Engineer: What surface does this minibinder cover on its target, a DUF2200 domain-containing protein from Prevotellaceae?

Target sequence: MNVFEMKFAKVFPMLIAKAERKGRTREEVYELTEWLTGYSSDELDHLLNSDTTYGEFFDRAPRMNPARMNVKGRICGVRIEEIEDPKMRDMRVLDKLVDELAKGKPVEKILNL

Starting binder, 70 residues: SSNMTPEEREQLRKELIEFMAELKQMIPEDKKKLKKAKGKERRRVRSKLLFPIDLLRDVLDVFHDKFVNQ

The two are predicted to dock like this:
């Protein structure tokens, strides 16, 4: 079994919890995720009540934001820009966005708005 | 933030325990290498094993906050 076979409904709440443990909000995690994937908040809520896998979540994204290619730097010691597999890179982009949020960066700065 | 009933809380506890067990089965022998990595070598070891290990840490943190830490 690989990471993309795990359920979105199991993985995504852990990302939310990572942010919430640092005083950020569920809504901020949704904002980052919506920016990345094109899903709406209602669609994310629906996915959380489904058997959709984490891989299907990325495969079915309405529109992966082209600006995500500007997300650089390390997450857990891995440079995002050096990841060759596009789906693995997209997963790690989401990890990076949430990590920056948990470290106190405002959403508009994370997304360069 | 939502309020959980006692039944929902117990279900979450069971689900987190099961999820931790699943993640531990996915983590390969290289967990030992990550623990033993010193200085500059740890980056190279992490490239292929990161997500299950990172996710397990997150799950453990949630479990401890909700069911262990008072």
């Amino acid at each position: 079994m690989n990471v993309f076979e795990m359920k979105f409904a199991k993985v995504f709440p852990m990302l939310i919890a990572k942010a919430e443990r640092k005083g950020r909000t569920r809504e901020e995690v949704y904002e980052l995720t919506e920016w990345l994937t094109g899903y709406s908040s209602d669609e994310l809520d629906h996915l959380l009540n489904s058997d959709t896998t984490y891989g299907e979540f990325f495969d079915r994204a309405p529109r992966m934001n082209p600006a995500r290619m500007n997300v650089k730097g390390r997450i857990c010691g891995v440079r995002i820009e050096e990841i060759e597999d596009p789906k693995m890179r997209d997963m790690r982009v989401l990890d990076k966005l949430v990590d920056e949020l948990a470290k106190g960066k405002p959403v508009e700065k994370i997304l360069n708005l | 933030s939502s309020n959980m009933t006692p039944e929902e809380r117990e279900q979450l506890r069971k689900e987190l325990i099961e999820f931790m067990a699943e993640l531990k089965q996915m983590i390969p022998e290289d967990k030992k290498k990550l623990k033993k990595a010193k200085g500059k070598e740890r980056r190279r070891v992490r490239s292929k094993l990161l997500f299950p290990i990172d996710l397990l840490r997150d799950v453990l943190d949630v479990f401890h906050d909700k069911f262990v830490n008072q």

Analyst: It covers a largely hydrophobic patch, including the target's Val3, Met6, Val11, Met14 and Met91, with two helices. Charged residues add salt bridges: binder Glu22 to target Lys10, binder Asp54 to target Arg92, and binder Asp61 and Asp65 to target Arg21. All structures and outcomes here are computed predictions, not laboratory measurements.

Engineer: The first mutant of the binder has alanine in place of Leu50. Should I worry about binding?

Analyst: No, predicted binding stays about the same. Leu50, on the second helix, rests against the target's Cys76 and Val78, while alanine only grazes them and target Arg92. That packing seems dispensable, but with no gain, the starting design stays.

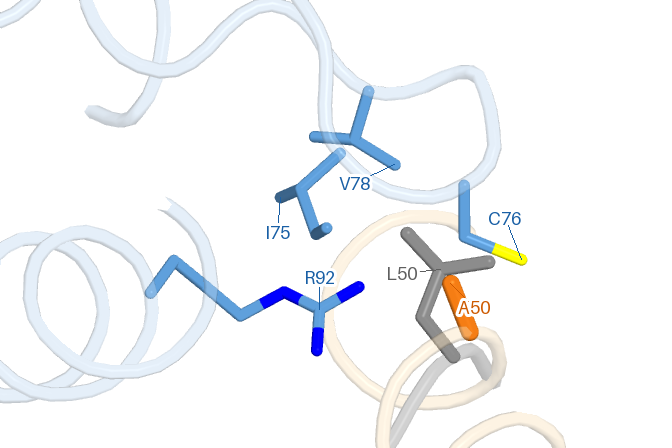
Alanine in place of Leu50, with the old side chain gray, the new one orange, and target Ile75, Cys76, Val78 and Arg92 blue. Only one of the repeated predictions is pictured each time, with dashes for its possible hydrogen bonds; the discussion ignores those that don't recur across predictions.

Engineer: How does affinity change with leucine in place of Phe19?

Analyst: Predicted affinity holds steady. This first-helix phenylalanine lies against the target's Met6, Lys10 and Val11. Leucine keeps only the lysine contact, while binder Met26 picks up target Met1, which may compensate. Phe19 stays.

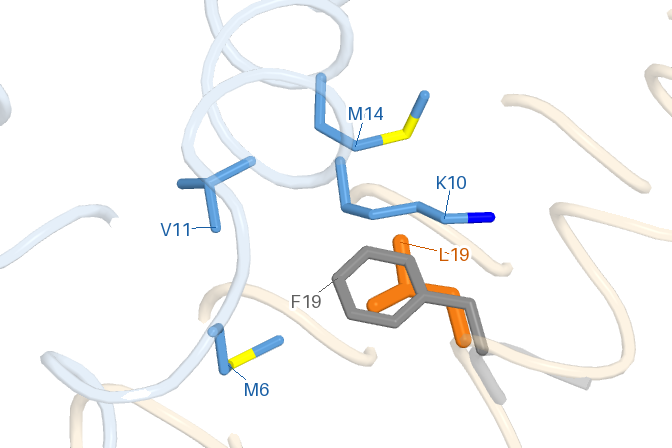
Leucine in place of Phe19, beside target Met6, Lys10, Val11 and Met14.

Engineer: Would you expect glutamine in place of Ser47 to help the binder engage?

Analyst: Yes, it is predicted to help. Serine, on the second helix, hardly reaches target Val78, whereas glutamine settles against target Ile83. The longer side chain probably spans a gap to that hydrophobic loop residue. This mutant becomes the best design so far.

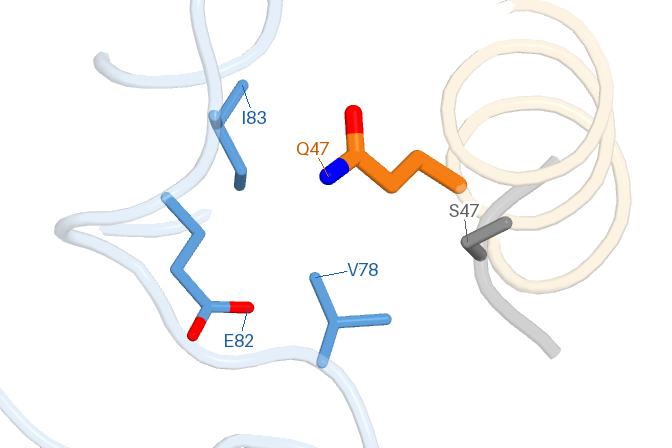
Glutamine in place of Ser47, with target Val78, Glu82 and Ile83.

Engineer: Take asparagine in place of Glu22, methionine in place of Leu23, glycine in place of Phe51 and asparagine in place of Asp54. Is the hold reduced?

Analyst: Yes, the predicted hold is greatly reduced, and the mutant is dropped. Beforehand, Glu22 and Asp54 pair with target Lys10 and Arg92, Leu23 meets target Met6, and Phe51 sits against target Val3, Met91 and Arg92. The mutant cannot be placed reliably, so its contacts are unknown. Losing two charges and an aromatic ring could hurt, as could glycine's flexibility in a helix, but no single mutation can be blamed.

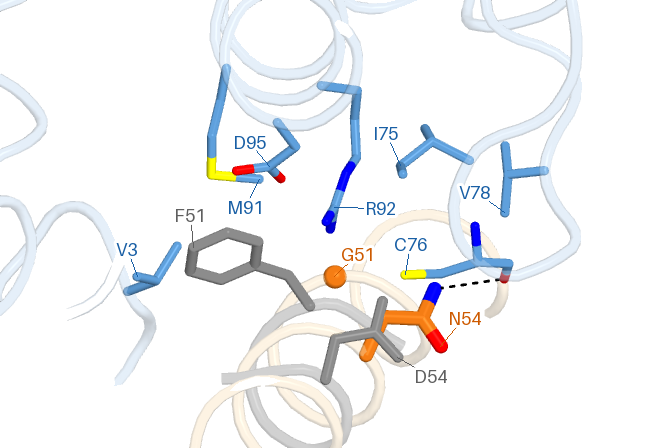
Glycine in place of Phe51 and asparagine in place of Asp54, with target residues including Val3, Cys76, Met91 and Arg92.

Engineer: Could alanine in place of Lys40 wreck binding?

Analyst: No, it seems to leave predicted binding alone. Lys40, on the second helix, forms a salt bridge with target Glu84, and alanine makes no lasting contact. Such bridges often add little when water competes for the charges, which may apply here. Lys40 stays.

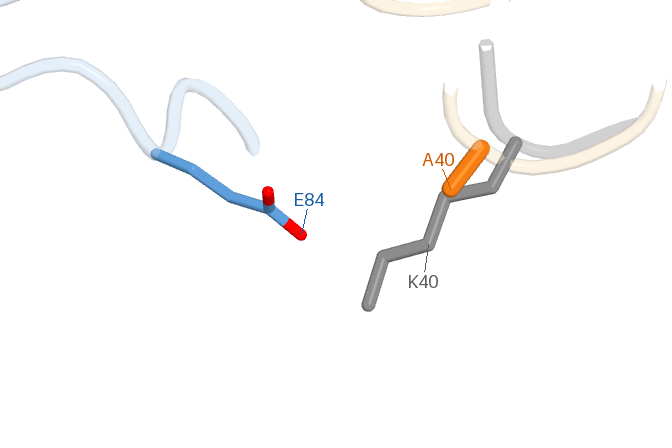
Alanine in place of Lys40, with target Glu84.

Engineer: What happens to affinity with histidine in place of Lys48, tryptophan in place of Phe51, asparagine in place of Asp61 and threonine in place of Val62?

Analyst: Predicted affinity rises, and all four second-helix mutations join the best design so far. Tryptophan keeps phenylalanine's contacts with target Val3, Met91 and Arg92 and adds target Met6 and Val11. Threonine keeps valine's contact with target Met14, adds target Ala17 and hydrogen-bonds to target Arg21. Histidine meets target Met88, as lysine does.

On the other side, Asn61 gives up the salt bridge to target Arg21, and binder Phe19 and Met26 lose target Val11 and Val3, respectively. The larger ring and new hydroxyl plausibly outweigh these losses, though their contributions cannot be separated.

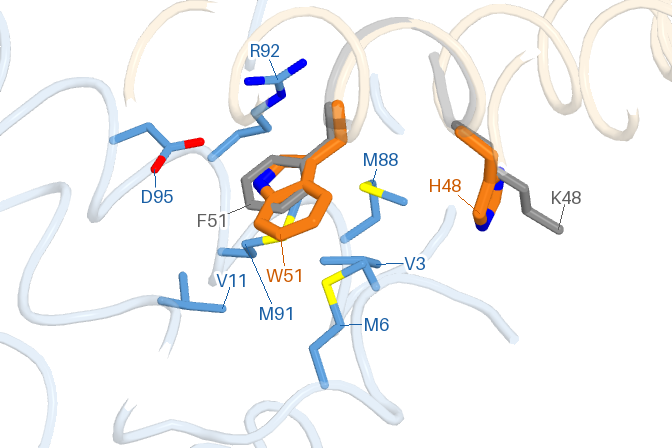
Tryptophan in place of Phe51 and histidine in place of Lys48, with target residues including Val3, Met6, Val11, Met88 and Met91.

Engineer: Should alanine in place of Lys32 help engagement?

Analyst: No, modelled engagement seems unaffected. Neither side chain at this first-helix position keeps in touch with the target, and the lysine is retained.

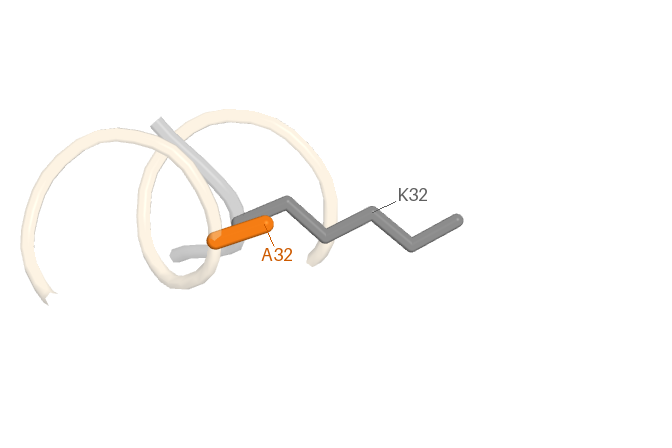
Alanine in place of Lys32, with no target residue close enough to draw.

Engineer: Does glutamine in place of Arg57 loosen the hold?

Analyst: No, the predicted hold is about the same. Arg57, on the second helix, only brushes target Cys76, so little appears lost when glutamine lets that contact go. The mutation is not kept.

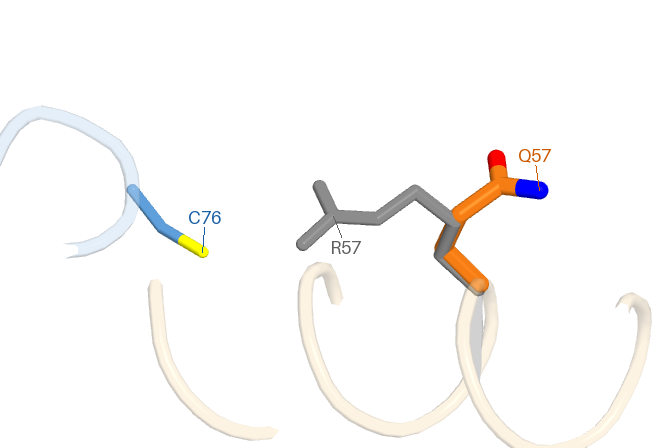
Glutamine in place of Arg57, with target Cys76.

Engineer: Should I be worried about alanine in place of Pro52?

Analyst: No, it is predicted to enhance binding, and it joins the best design so far. Neither residue contacts the target consistently, so the effect looks indirect. Binder Phe19 regains target Val11, while target Glu84 gains packing from binder Lys40 and a salt bridge from binder Arg43. Proline interrupts helical hydrogen bonding, so alanine may let the second helix sit better.

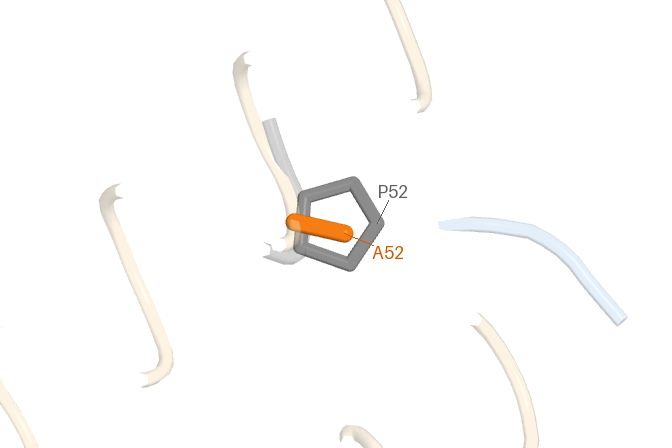
Alanine in place of Pro52, with no target residue near enough to show.

Engineer: Describe the change in affinity with glutamine in place of Glu29, phenylalanine in place of Lys40, aspartate in place of Arg44 and tyrosine in place of Leu50.

Analyst: Predicted affinity falls, so none is kept. Gln29 loses a faint contact with target Met1. Phe40 and Tyr50 meet target Glu84 and Val78, like the residues they replace. Arg44 skims target Asp85 and Met88, and Asp44 skims only the former. These small shifts do not explain the fall. Possibly, removing two positive charges and adding a negative one suits the target's acidic loop poorly.

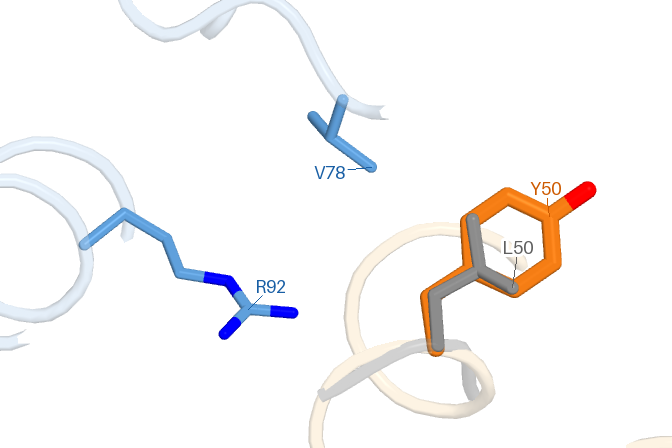
Tyrosine in place of Leu50, with target Val78 and Arg92.

Engineer: Would alanine in place of Glu7 help the binder engage?

Analyst: No, predicted engagement is essentially unchanged. This position, early in the first helix, has no stable target contact with either residue. Glu7 remains.

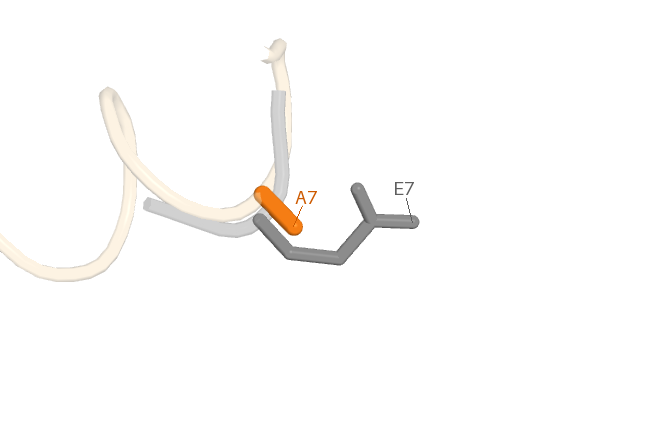
Alanine in place of Glu7, with no target residue within drawing range.

Engineer: Does glycine in place of Lys38 weaken the hold?

Analyst: No, the computed hold is unaffected. Neither residue engages the target, and this binder loop probably accommodates glycine more easily than a helix would. The best design so far keeps its lysine.

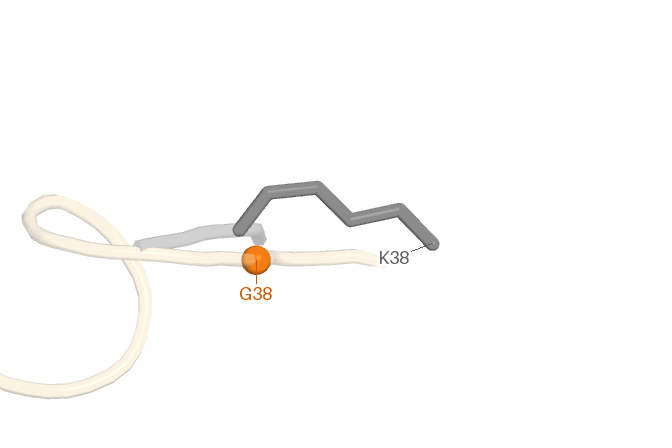
Glycine in place of Lys38, with no target residue close enough to appear.

Engineer: Is alanine in place of Lys40 a risk now that the design around it has changed?

Analyst: No, predicted binding again stays about level. Lysine lies against target Glu84, alanine scarcely reaches it, and binder Leu50 loses target Val78. Neither contact seems essential, and the mutation is again left out.

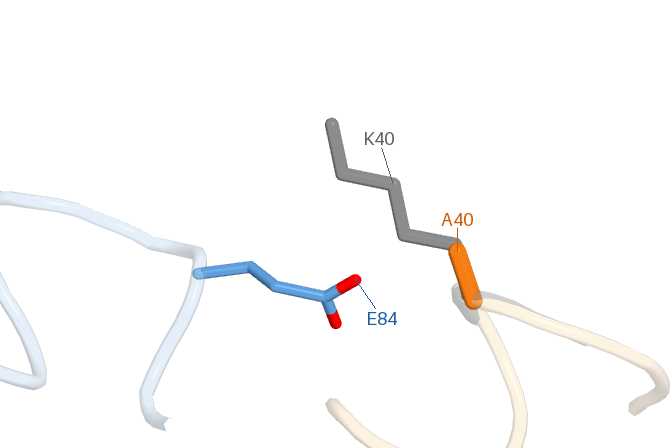
Alanine in place of Lys40, beside target Glu84.

Engineer: How does affinity respond to phenylalanine in place of Glu22, histidine in place of Glu29, asparagine in place of Lys40 and methionine in place of Arg43?

Analyst: Predicted affinity falls, and the mutant is set aside. Phe22 trades the salt bridge with target Lys10 for packing against target Met1 and Met6, and Met43 loses the bridge to target Glu84. Asn40 only grazes that glutamate, and His29 loses a light touch on target Met1. Binder Leu55 gains target Met6, but binder Phe19 and Met26 lose target Val11 and Asn2. The new packing may not repay two lost salt bridges, although neither loss is isolated.

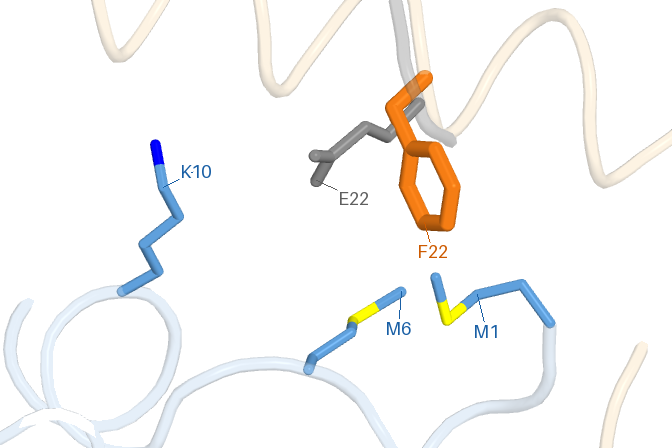
Phenylalanine in place of Glu22, with target Met1, Met6 and Lys10.

Engineer: Would you expect better engagement with proline in place of Leu55, threonine in place of Val59, glutamate in place of Thr62 and arginine in place of Asp65?

Analyst: No, they are predicted to hinder it severely, and none is carried forward. Leu55 covers target Val11 and Met14, and Val59 shares that methionine, but their replacements make no steady contact. Glu62 leans on target Arg21 without threonine's hydrogen bond or its contacts with target Met14 and Ala17. Arg65 gives up aspartate's contact with target Arg21 and brings a positive charge near target Lys22.

The first helix's contacts shift too, with binder Phe19 moving from target Lys10 to Met14 and binder Leu23 losing target Met6. Lost hydrophobic cover, charge repulsion and a helix distorted by proline could all contribute.

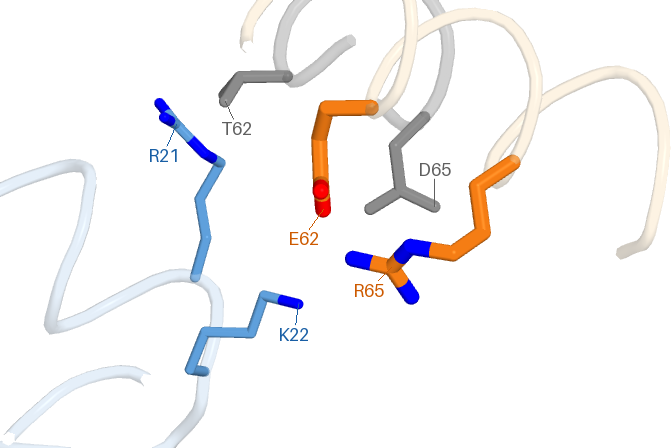
Glutamate in place of Thr62 and arginine in place of Asp65, with target Arg21 and Lys22 and the old binder laid onto the new pose.

Engineer: Does leucine in place of Gln47 reduce the hold?

Analyst: No, the predicted hold is much the same, so glutamine stays. Both meet target Ile83 and Met88, and leucine adds target Val78. However, binder Lys40 and Leu50 lose target Glu84 and Val78, and binder Asp54 comes near the like-charged target Asp95. With serine doing worse earlier, reach may matter more here than polarity.

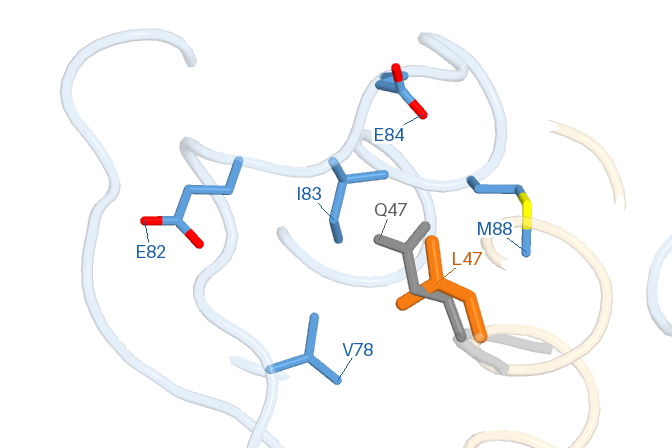
Leucine in place of Gln47, with target Val78, Glu82, Ile83, Glu84 and Met88.

Engineer: Which design is best overall?

Analyst: The one carrying Gln47, His48, Trp51, Ala52, Asn61 and Thr62. Its predicted binding is far better than the starting design's, and its interface is modelled with confidence. In this complex, His48 hydrogen-bonds to the backbone of target Val3, and Trp51 to target Asp95.

Final binder: SSNMTPEEREQLRKELIEFMAELKQMIPEDKKKLKKAKGKERRRVRQHLLWAIDLLRDVLNTFHDKFVNQ

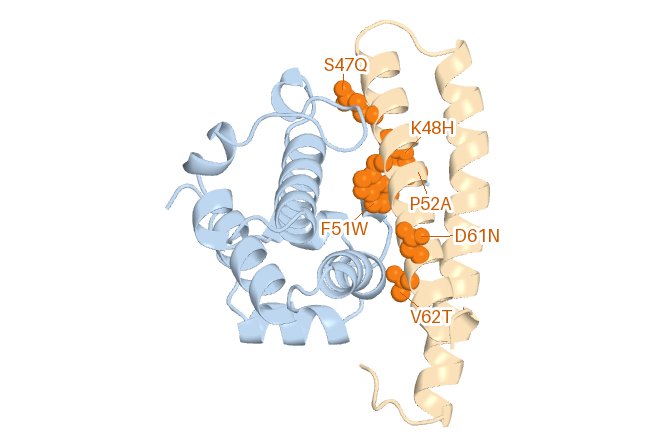
The whole final complex, with the target pale blue, the binder pale orange and side chains that differ from the start as orange spheres.

Engineer: So what does this target want from a binder?

Analyst: The predictions favor hydrophobic cover over the target's Val3, Met6, Val11, Met14 and Met91. The binder supplies it through a large aromatic at 51, supported by Leu16, Phe19, Leu23, Met26, Leu55 and Val59. They also favor glutamine or leucine at 47 to reach target Ile83, and alanine over proline at 52.

Around that patch, the favored design pairs binder Glu22, Arg43 and Asp54 with target Lys10, Glu84 and Arg92, and binder Thr62 offers target Arg21 a hydrogen bond. Evidence for these positions, and for 51, 55 and 59, comes only from grouped mutations. Binder positions 7, 19, 32, 38, 40, 50 and 57 each tolerate the single substitution tried.

The predictions disfavor combinations that strip the central hydrophobic side chains while putting glycine or proline into the second helix, remove several salt bridges, or bring like charges near the target's Asp85 or Lys22.